A tyrosine on one of the target's strands sits in the middle of the site, between a proline-glycine-asparagine turn and a pocket bordered by arginines. The target is an archaeal ADP-ribose pyrophosphatase, and the binder is a nanobody. Every structure and outcome here reflects how a computer model sees the interface, with nothing measured at the bench.

Target sequence: MEHQRPRITAAVLVEKDGKFLLAERNKQNYNGYWVIPGGGVQFGETLKDAAVRELKEETNIDADIIKQICYKEIINVPGNYHSIVFYYLAKPKNNNIKAKGDVSQAKFFSIEEIKKLKIAESVELVLKEAGFWK

Starting nanobody: QVQLQESGGGLVQPGGSLRLSCAASGSISSIYSMGWYRQVPGKERELVATINNSGRTYFADSARGRFTISRGNAKNTVYLQMNNLKPEDTAVYYCWSIDYGPDGIPTWGQGTQVTVSS

Predicted structure:
Amino acid sequence: MEHQRPRITAAVLVEKDGKFLLAERNKQNYNGYWVIPGGGVQFGETLKDAAVRELKEETNIDADIIKQICYKEIINVPGNYHSIVFYYLAKPKNNNIKAKGDVSQAKFFSIEEIKKLKIAESVELVLKEAGFWK
Amino acid sequence: QVQLQESGGGLVQPGGSLRLSCAASGSISSIYSMGWYRQVPGKERELVATINNSGRTYFADSARGRFTISRGNAKNTVYLQMNNLKPEDTAVYYCWSIDYGPDGIPTWGQGTQVTVSS
């Protein structure tokens, strides 16, 4: 009846003193994997508001958006999944990290620490686009 | 986190039917799409059917017309009704899910054996 549309999602890379906030998902069978916090944009919500809201919901961190880093298209029609993801750079306004919802842990990592983690493909790509991946 | 547990596999004669169930637990409100893949030994897992939180379904060509997929009332269970089963449907069937997160990374169940043999 109605045409299916891609999801619009927003995520935010929070940077403090050369470290980056990541969140762990799917800890069960694989010790999880680390992602940039983010999620779906709600009706009537801007991309930036969605990114900050999802960050707060998942990690308890408030942040000020600095700029948009990039966007990515994730298309999996057989899996019934299609997302357009907008990535932002931000600075934290507090340091009271508390993992919530689907996130088992949230923590700031240096680049060297991130290279030793199991990360979603987007983490390395977004860090490269933002100029932090050395 | 989401955990997935399959049930309903077994031995069935050609032309018969089976109903597979997958129960999700944990962070089930985060589930966007669920479904079934299958794997024959020595081959890669292949999609059978998926259903998203809006009820939209997708079927592989081999399943279209013979299988149906549905979600339970609480949206934490997915069912695969398999009719007119053929020997080539013999495989391990894995429940599968993707959450609302922007990366589209799936979670897998442990698998349940379906054997179609006379």

Numbering runs sequentially along each chain and follows no antibody scheme. Binder residues are spelled out, while three-letter names, such as the central Tyr81, belong to the target. The nanobody's CDR2 loop lies along Pro78, Gly79 and Asn80, and CDR3 reaches past Tyr81 into the pocket. Each candidate is built on the template, the best design so far, and compared with it.

The first candidate changes aspartate 103 to asparagine in CDR3. The aspartate rests against target Ala120 and hydrogen-bonds to Ser122. In terms of predicted binding, this makes the binder far inferior to the template, and no reliable pose emerges. The side chains are nearly the same shape, so the negative charge may matter, although the aspartate forms no salt bridge.

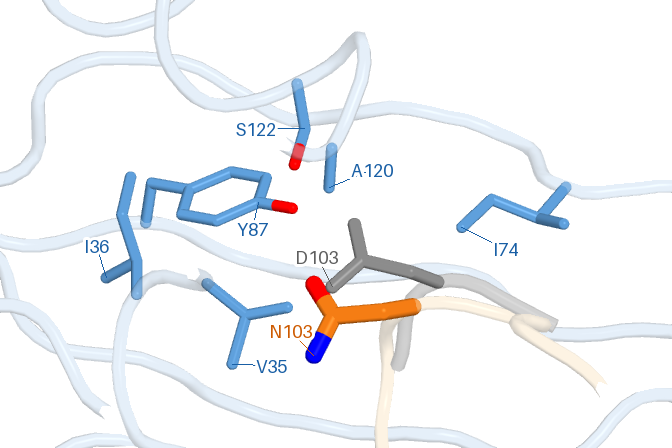
Aspartate 103 to asparagine near Ala120 and Ser122, with the old side chain gray, the new one orange and target residues blue. Each close-up shows one of several predicted models, with close polar atoms joined by dashes; only those that persist from model to model count as bonds in the text.

Next come threonine 50 to serine and arginine 56 to tyrosine, both in CDR2. The threonine touches target Pro78, Gly79 and Asn80; the arginine contacts Gln4 and Asn80. Relative to the template, the pair is predicted to benefit binding, and it is carried forward. Serine adds a backbone hydrogen bond to Asn80, tyrosine bonds to the backbone of Glu2 and Gln4, and asparagine 52 gains bonds to Gln4 and Asn80. The richer network may explain the gain, but neither change can claim it alone.

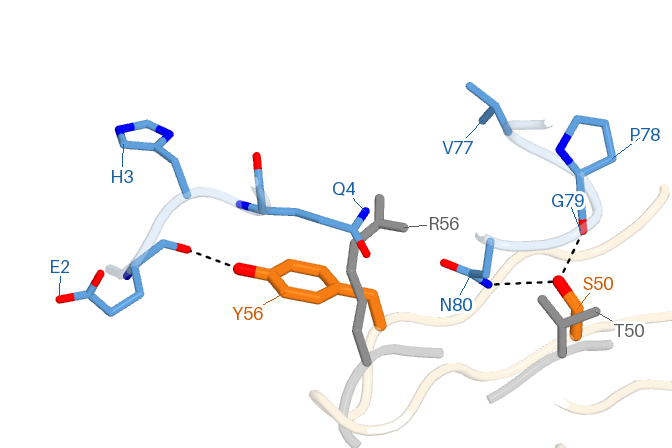
Threonine 50 to serine and arginine 56 to tyrosine beside Glu2, Gln4 and Asn80.

Serine 50 to leucine is paired with tyrosine 58 to glutamine. The serine hydrogen-bonds to the target's turn, and the tyrosine lies against Val77 and Pro78. The computed call: far worse. The model cannot place this binder with confidence. Leucine may crowd a tight polar spot, while glutamine lacks a flat face for the proline.

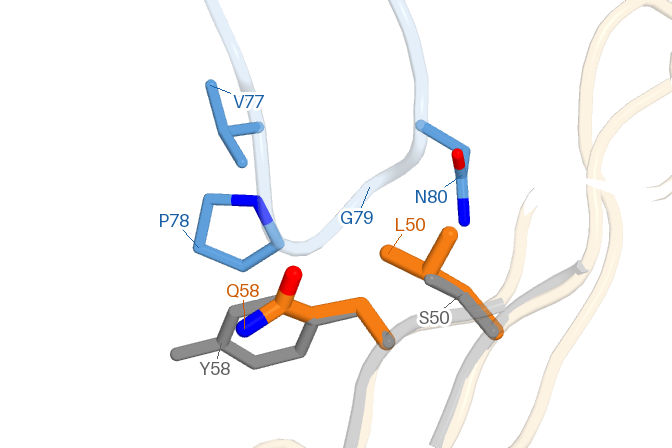
Serine 50 to leucine and tyrosine 58 to glutamine, overlaid on the earlier pose near Val77 through Asn80.

Another candidate combines serine 50 to threonine with tyrosine 100 to serine. Serine 50 holds the turn; the CDR3 tyrosine leans on target Arg7 and bonds to it through the backbone. The predicted effect on the target is an improvement, making this the template. Threonine keeps the same contacts, and serine 100 retains only the backbone bond. Proline 102 now reaches Gly39 and glycine 104 bonds to Tyr81, so shedding bulk may let CDR3 settle better.

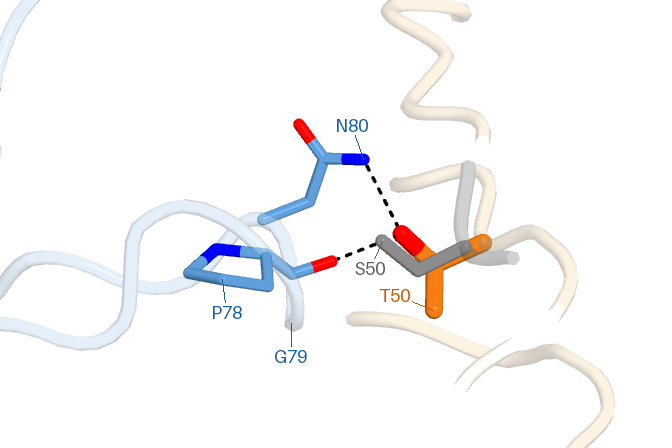
Serine 50 to threonine beside Pro78, Gly79 and Asn80.

Now take tyrosine 32 to glutamate, in CDR1, with tyrosine 58 to asparagine. The first ring touches target Arg7 and Tyr81, the second Val77 and Pro78. For binding, the modelled result is inferior to the template. Glutamate makes a salt bridge with Arg7, and asparagine hydrogen-bonds to Asn80 and the Val77 backbone. These exposed polar contacts, which compete with water, apparently do not repay the lost aromatic surface.

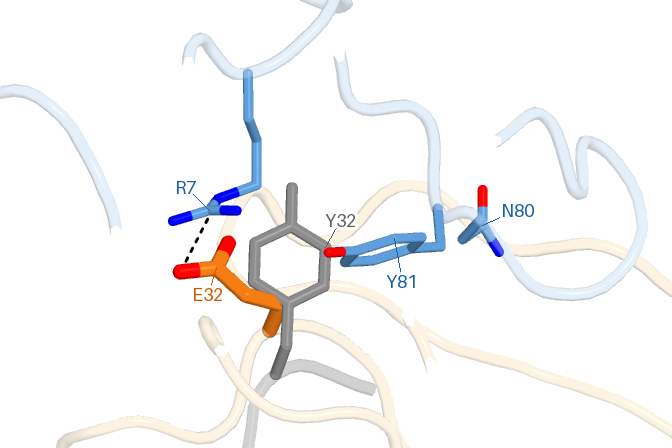
Tyrosine 32 to glutamate beside Arg7 and Tyr81.

Aspartate 99 to glutamate comes with aspartate 103 to asparagine. Aspartate 99 forms a salt bridge with target Arg25 and contacts Asn26; aspartate 103 meets Ala120 and Ser122. Against the template, the pair is expected to be highly detrimental to binding. Glutamate keeps the bridge but loses Asn26, and asparagine keeps Ser122 while shifting to Val35. The asparagine's earlier showing suggests it could account for much of the loss.

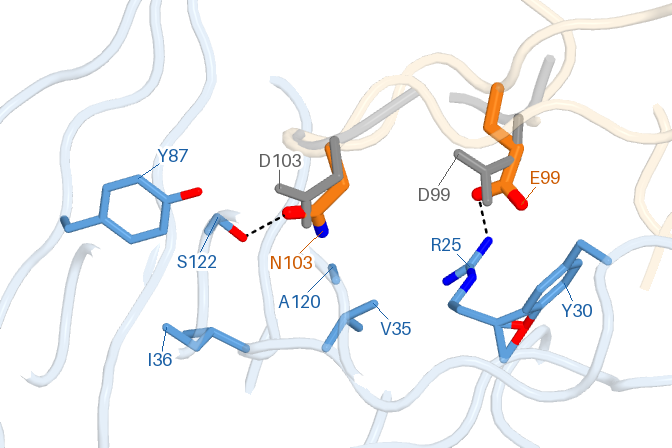
Aspartate 99 to glutamate and aspartate 103 to asparagine near Arg25, Val35 and Ser122.

The following candidate has tyrosine 56 to serine and isoleucine 98 to valine. The tyrosine contacts target Gln4 and Asn80, and the isoleucine presses on Tyr81. The predicted verdict: worse. Both smaller residues keep these partners, so the contacts give no clear explanation, though less surface may be buried.

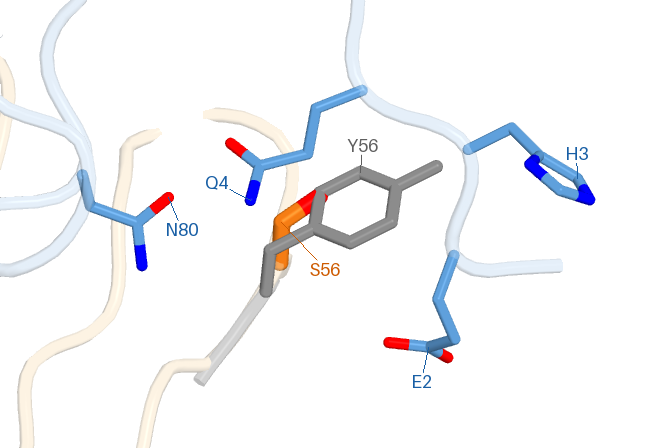
Tyrosine 56 to serine near Gln4 and Asn80.

In CDR1, tyrosine 32 to phenylalanine joins serine 33 to aspartate. The tyrosine lies against target Arg7 and Tyr81, and the serine hydrogen-bonds to the Gly79 backbone. The model points to a severe impairment and finds no dependable pose. Aspartate may be poorly suited to a backbone carbonyl partner, but the missing tyrosine hydroxyl could also contribute.

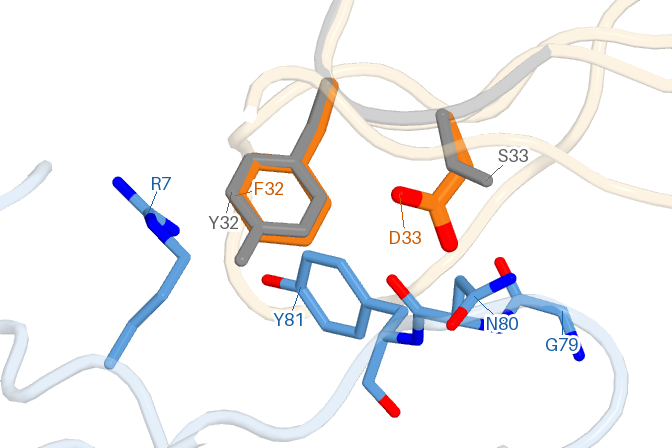
Tyrosine 32 to phenylalanine and serine 33 to aspartate, overlaid on the earlier pose near Arg7, Gly79 and Tyr81.

Serine 100 to leucine is tested alone. The serine meets target Arg7 only through a backbone hydrogen bond. In predicted binding, this leaves the binder inferior to the template. Leucine adds side-chain contact with Arg7, but proline 102 loses Thr9 and Gly39. As with the original tyrosine, bulk here may keep the loop from seating fully.

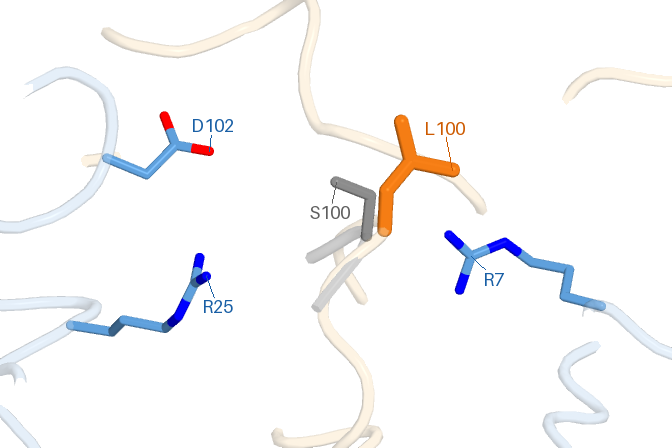
Serine 100 to leucine near Arg7 and Arg25.

Then serine 100 to glutamine accompanies aspartate 103 to leucine. The old residues contact target Arg7 and the Ala120 and Ser122 pair, respectively. Compared with the template, this is predicted to harm binding greatly. Glutamine keeps the backbone bond, while leucine trades both partners for Val35. Contacts from proline 102 to Gly39 and glycine 104 to Tyr81 vanish, suggesting a displaced loop.

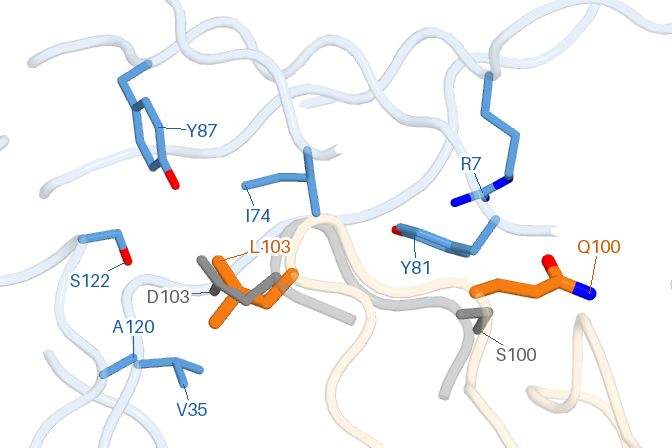
Serine 100 to glutamine and aspartate 103 to leucine near Arg7, Val35 and Ser122.

Isoleucine 105 to leucine is another single CDR3 change. The isoleucine nestles against target Asn26 and Tyr33, with a backbone bond to Asn26. The computed call: better, so leucine enters the template. The contacts are unchanged and do not explain the gain; moving the side chain's branch point may simply ease the fit.

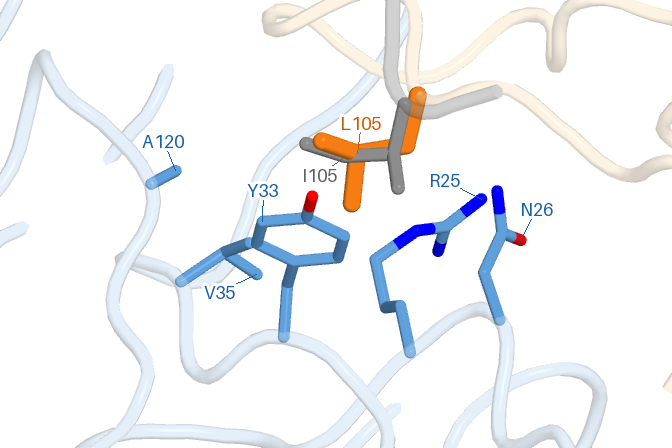
Isoleucine 105 to leucine beside Asn26 and Tyr33.

Tyrosine 32 to phenylalanine now appears with tyrosine 58 to asparagine. These rings cover target Arg7 and Tyr81, and Val77 and Pro78, respectively. The expected effect is an impairment. Phenylalanine keeps its partners, while asparagine again exchanges contact with Pro78 for hydrogen bonds. That recurring loss suggests the proline prefers a ring, although position 58 is never changed alone.

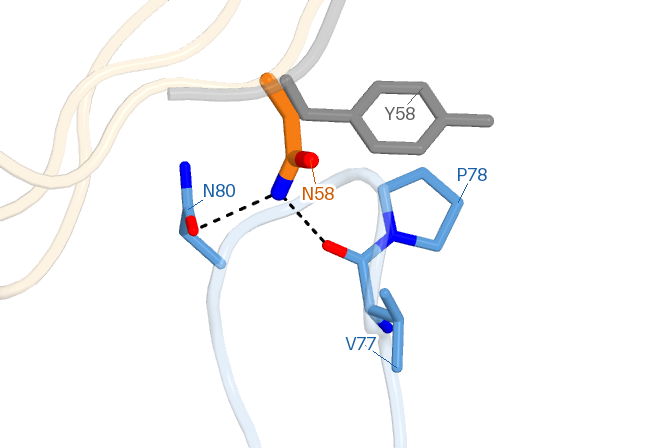
Tyrosine 58 to asparagine beside Val77, Pro78 and Asn80.

Threonine 50 to serine is combined with asparagine 52 to leucine. The threonine grips the target's turn, and the asparagine hydrogen-bonds to Gln4 and touches Asn80. In modelled binding, the result is inferior to the template. Serine loses Gly79, leucine cannot bond to Gln4, and tyrosine 56 loses its bonds to Glu2 and Asn80. Since serine was tolerated earlier, leucine's disruption of the polar network is the likelier cause.

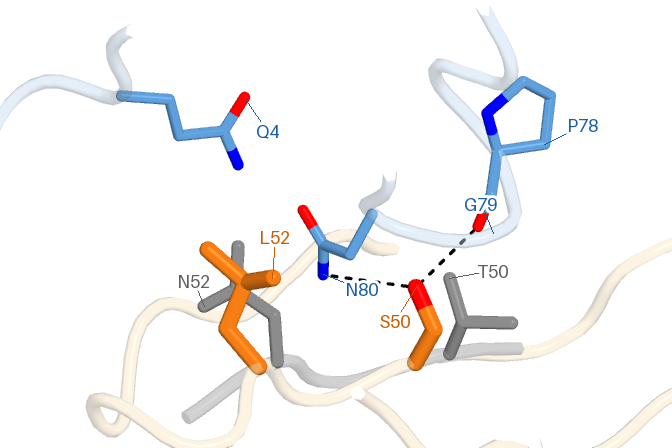
Threonine 50 to serine and asparagine 52 to leucine near Gln4, Gly79 and Asn80.

The next pair is tyrosine 56 to threonine and aspartate 103 to tryptophan. The tyrosine reaches target Glu2, Gln4 and Asn80; the aspartate meets Ala120 and Ser122. Relative to the template, the predicted detriment to binding is large. Threonine loses Glu2. Tryptophan touches Arg25 and Val35 through Gly38, but CDR3 gives up backbone bonds to Tyr81 and Asn26. The large ring may fill the pocket at the cost of dislodging the loop.

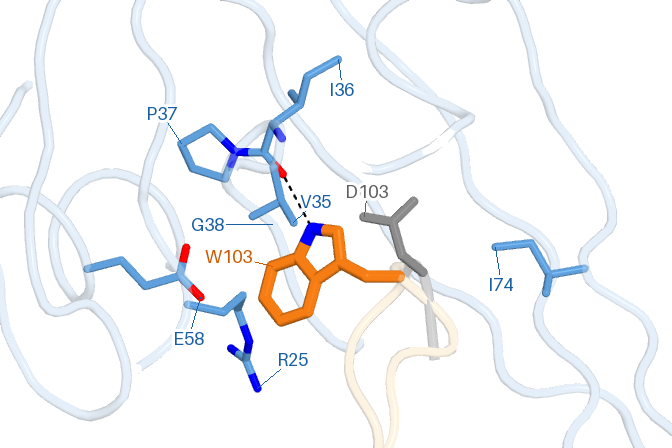
Aspartate 103 to tryptophan near Arg25 and Val35 through Gly38.

Tyrosine 32 to glycine comes with glycine 101 to methionine. The tyrosine rests on target Arg7 and Tyr81, and the glycine makes a backbone bond to Tyr81. The predicted verdict: far worse. Position 32 loses all stable contact, while methionine keeps the bond and reaches Arg25. Either the missing ring or a more constrained CDR3 could be responsible.

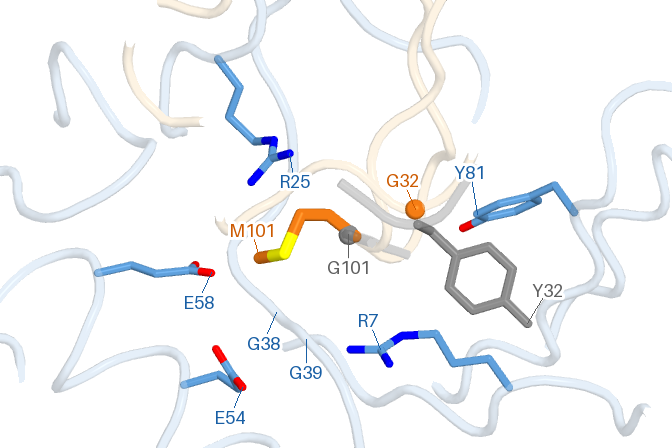
Tyrosine 32 to glycine and glycine 101 to methionine near Arg7, Arg25 and Tyr81.

Isoleucine 51 to phenylalanine is paired with glycine 104 to valine. The isoleucine only grazes target Asn80, and the glycine bonds to Tyr81 through its backbone. The computed effect is a severe impairment. Phenylalanine stays marginal, and valine touches Tyr81 without the bond. The loop may need glycine's flexibility, though the phenylalanine could also disturb the nanobody's fold.

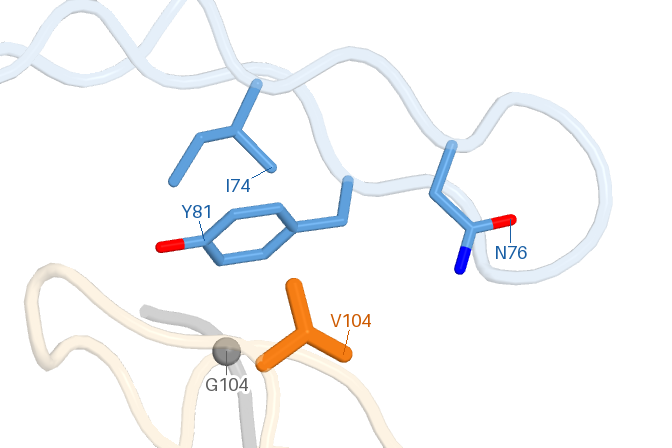
Glycine 104 to valine near Ile74, Asn76 and Tyr81.

Serine 33 to threonine joins leucine 105 to tyrosine. The serine contacts target Gly79 and Asn80, and the leucine Asn26 and Tyr33. In predicted binding, this binder is far inferior to the template. Threonine adds a bond to the Asn80 backbone. Tyrosine keeps Tyr33 but abandons Asn26 for Ala120 and Glu121, perhaps because it is too long for the leucine's niche.

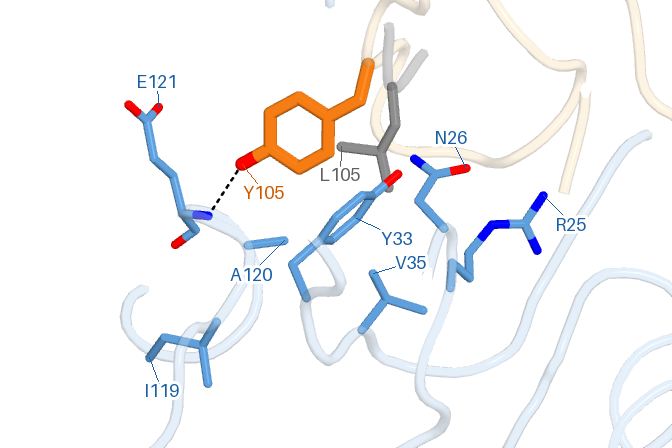
Leucine 105 to tyrosine near Asn26, Tyr33, Ala120 and Glu121.

The best design overall carries arginine 56 to tyrosine, tyrosine 100 to serine and isoleucine 105 to leucine, with threonine restored at position 50. It is predicted to bind far better than the start, with moderate confidence in its interface.

Final nanobody: QVQLQESGGGLVQPGGSLRLSCAASGSISSIYSMGWYRQVPGKERELVATINNSGYTYFADSARGRFTISRGNAKNTVYLQMNNLKPEDTAVYYCWSIDSGPDGLPTWGQGTQVTVSS

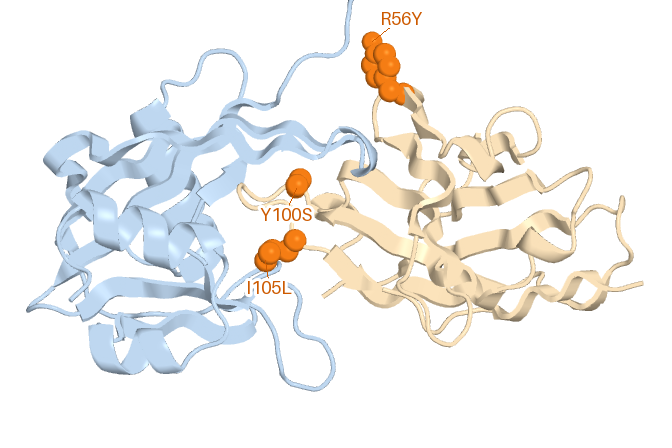
The final complex, with the target pale blue, the binder pale orange and side chains that differ from the start as orange spheres.

Against this target, the predictions favor a CDR3 whose backbone can bond to Tyr81, Arg7 and Asn26. That suggests a small serine at 100, glycines at 101 and 104, and proline 102 seated in the pocket, with aspartate 99 facing Arg25 and leucine 105 against Tyr33. Aspartate 103 has the strongest case for being left alone, since every candidate replacing it is predicted to be far worse.

Along the target's turn, the predictions favor small hydroxyl side chains at binder positions 33 and 50, asparagine at 52, and tyrosines at 32, 56 and 58, though this evidence comes from paired changes. They argue against adding bulk to the CDR3 tip, putting hydrophobic residues into the polar network around Asn80, and trading aromatic contact for exposed hydrogen bonds or salt bridges.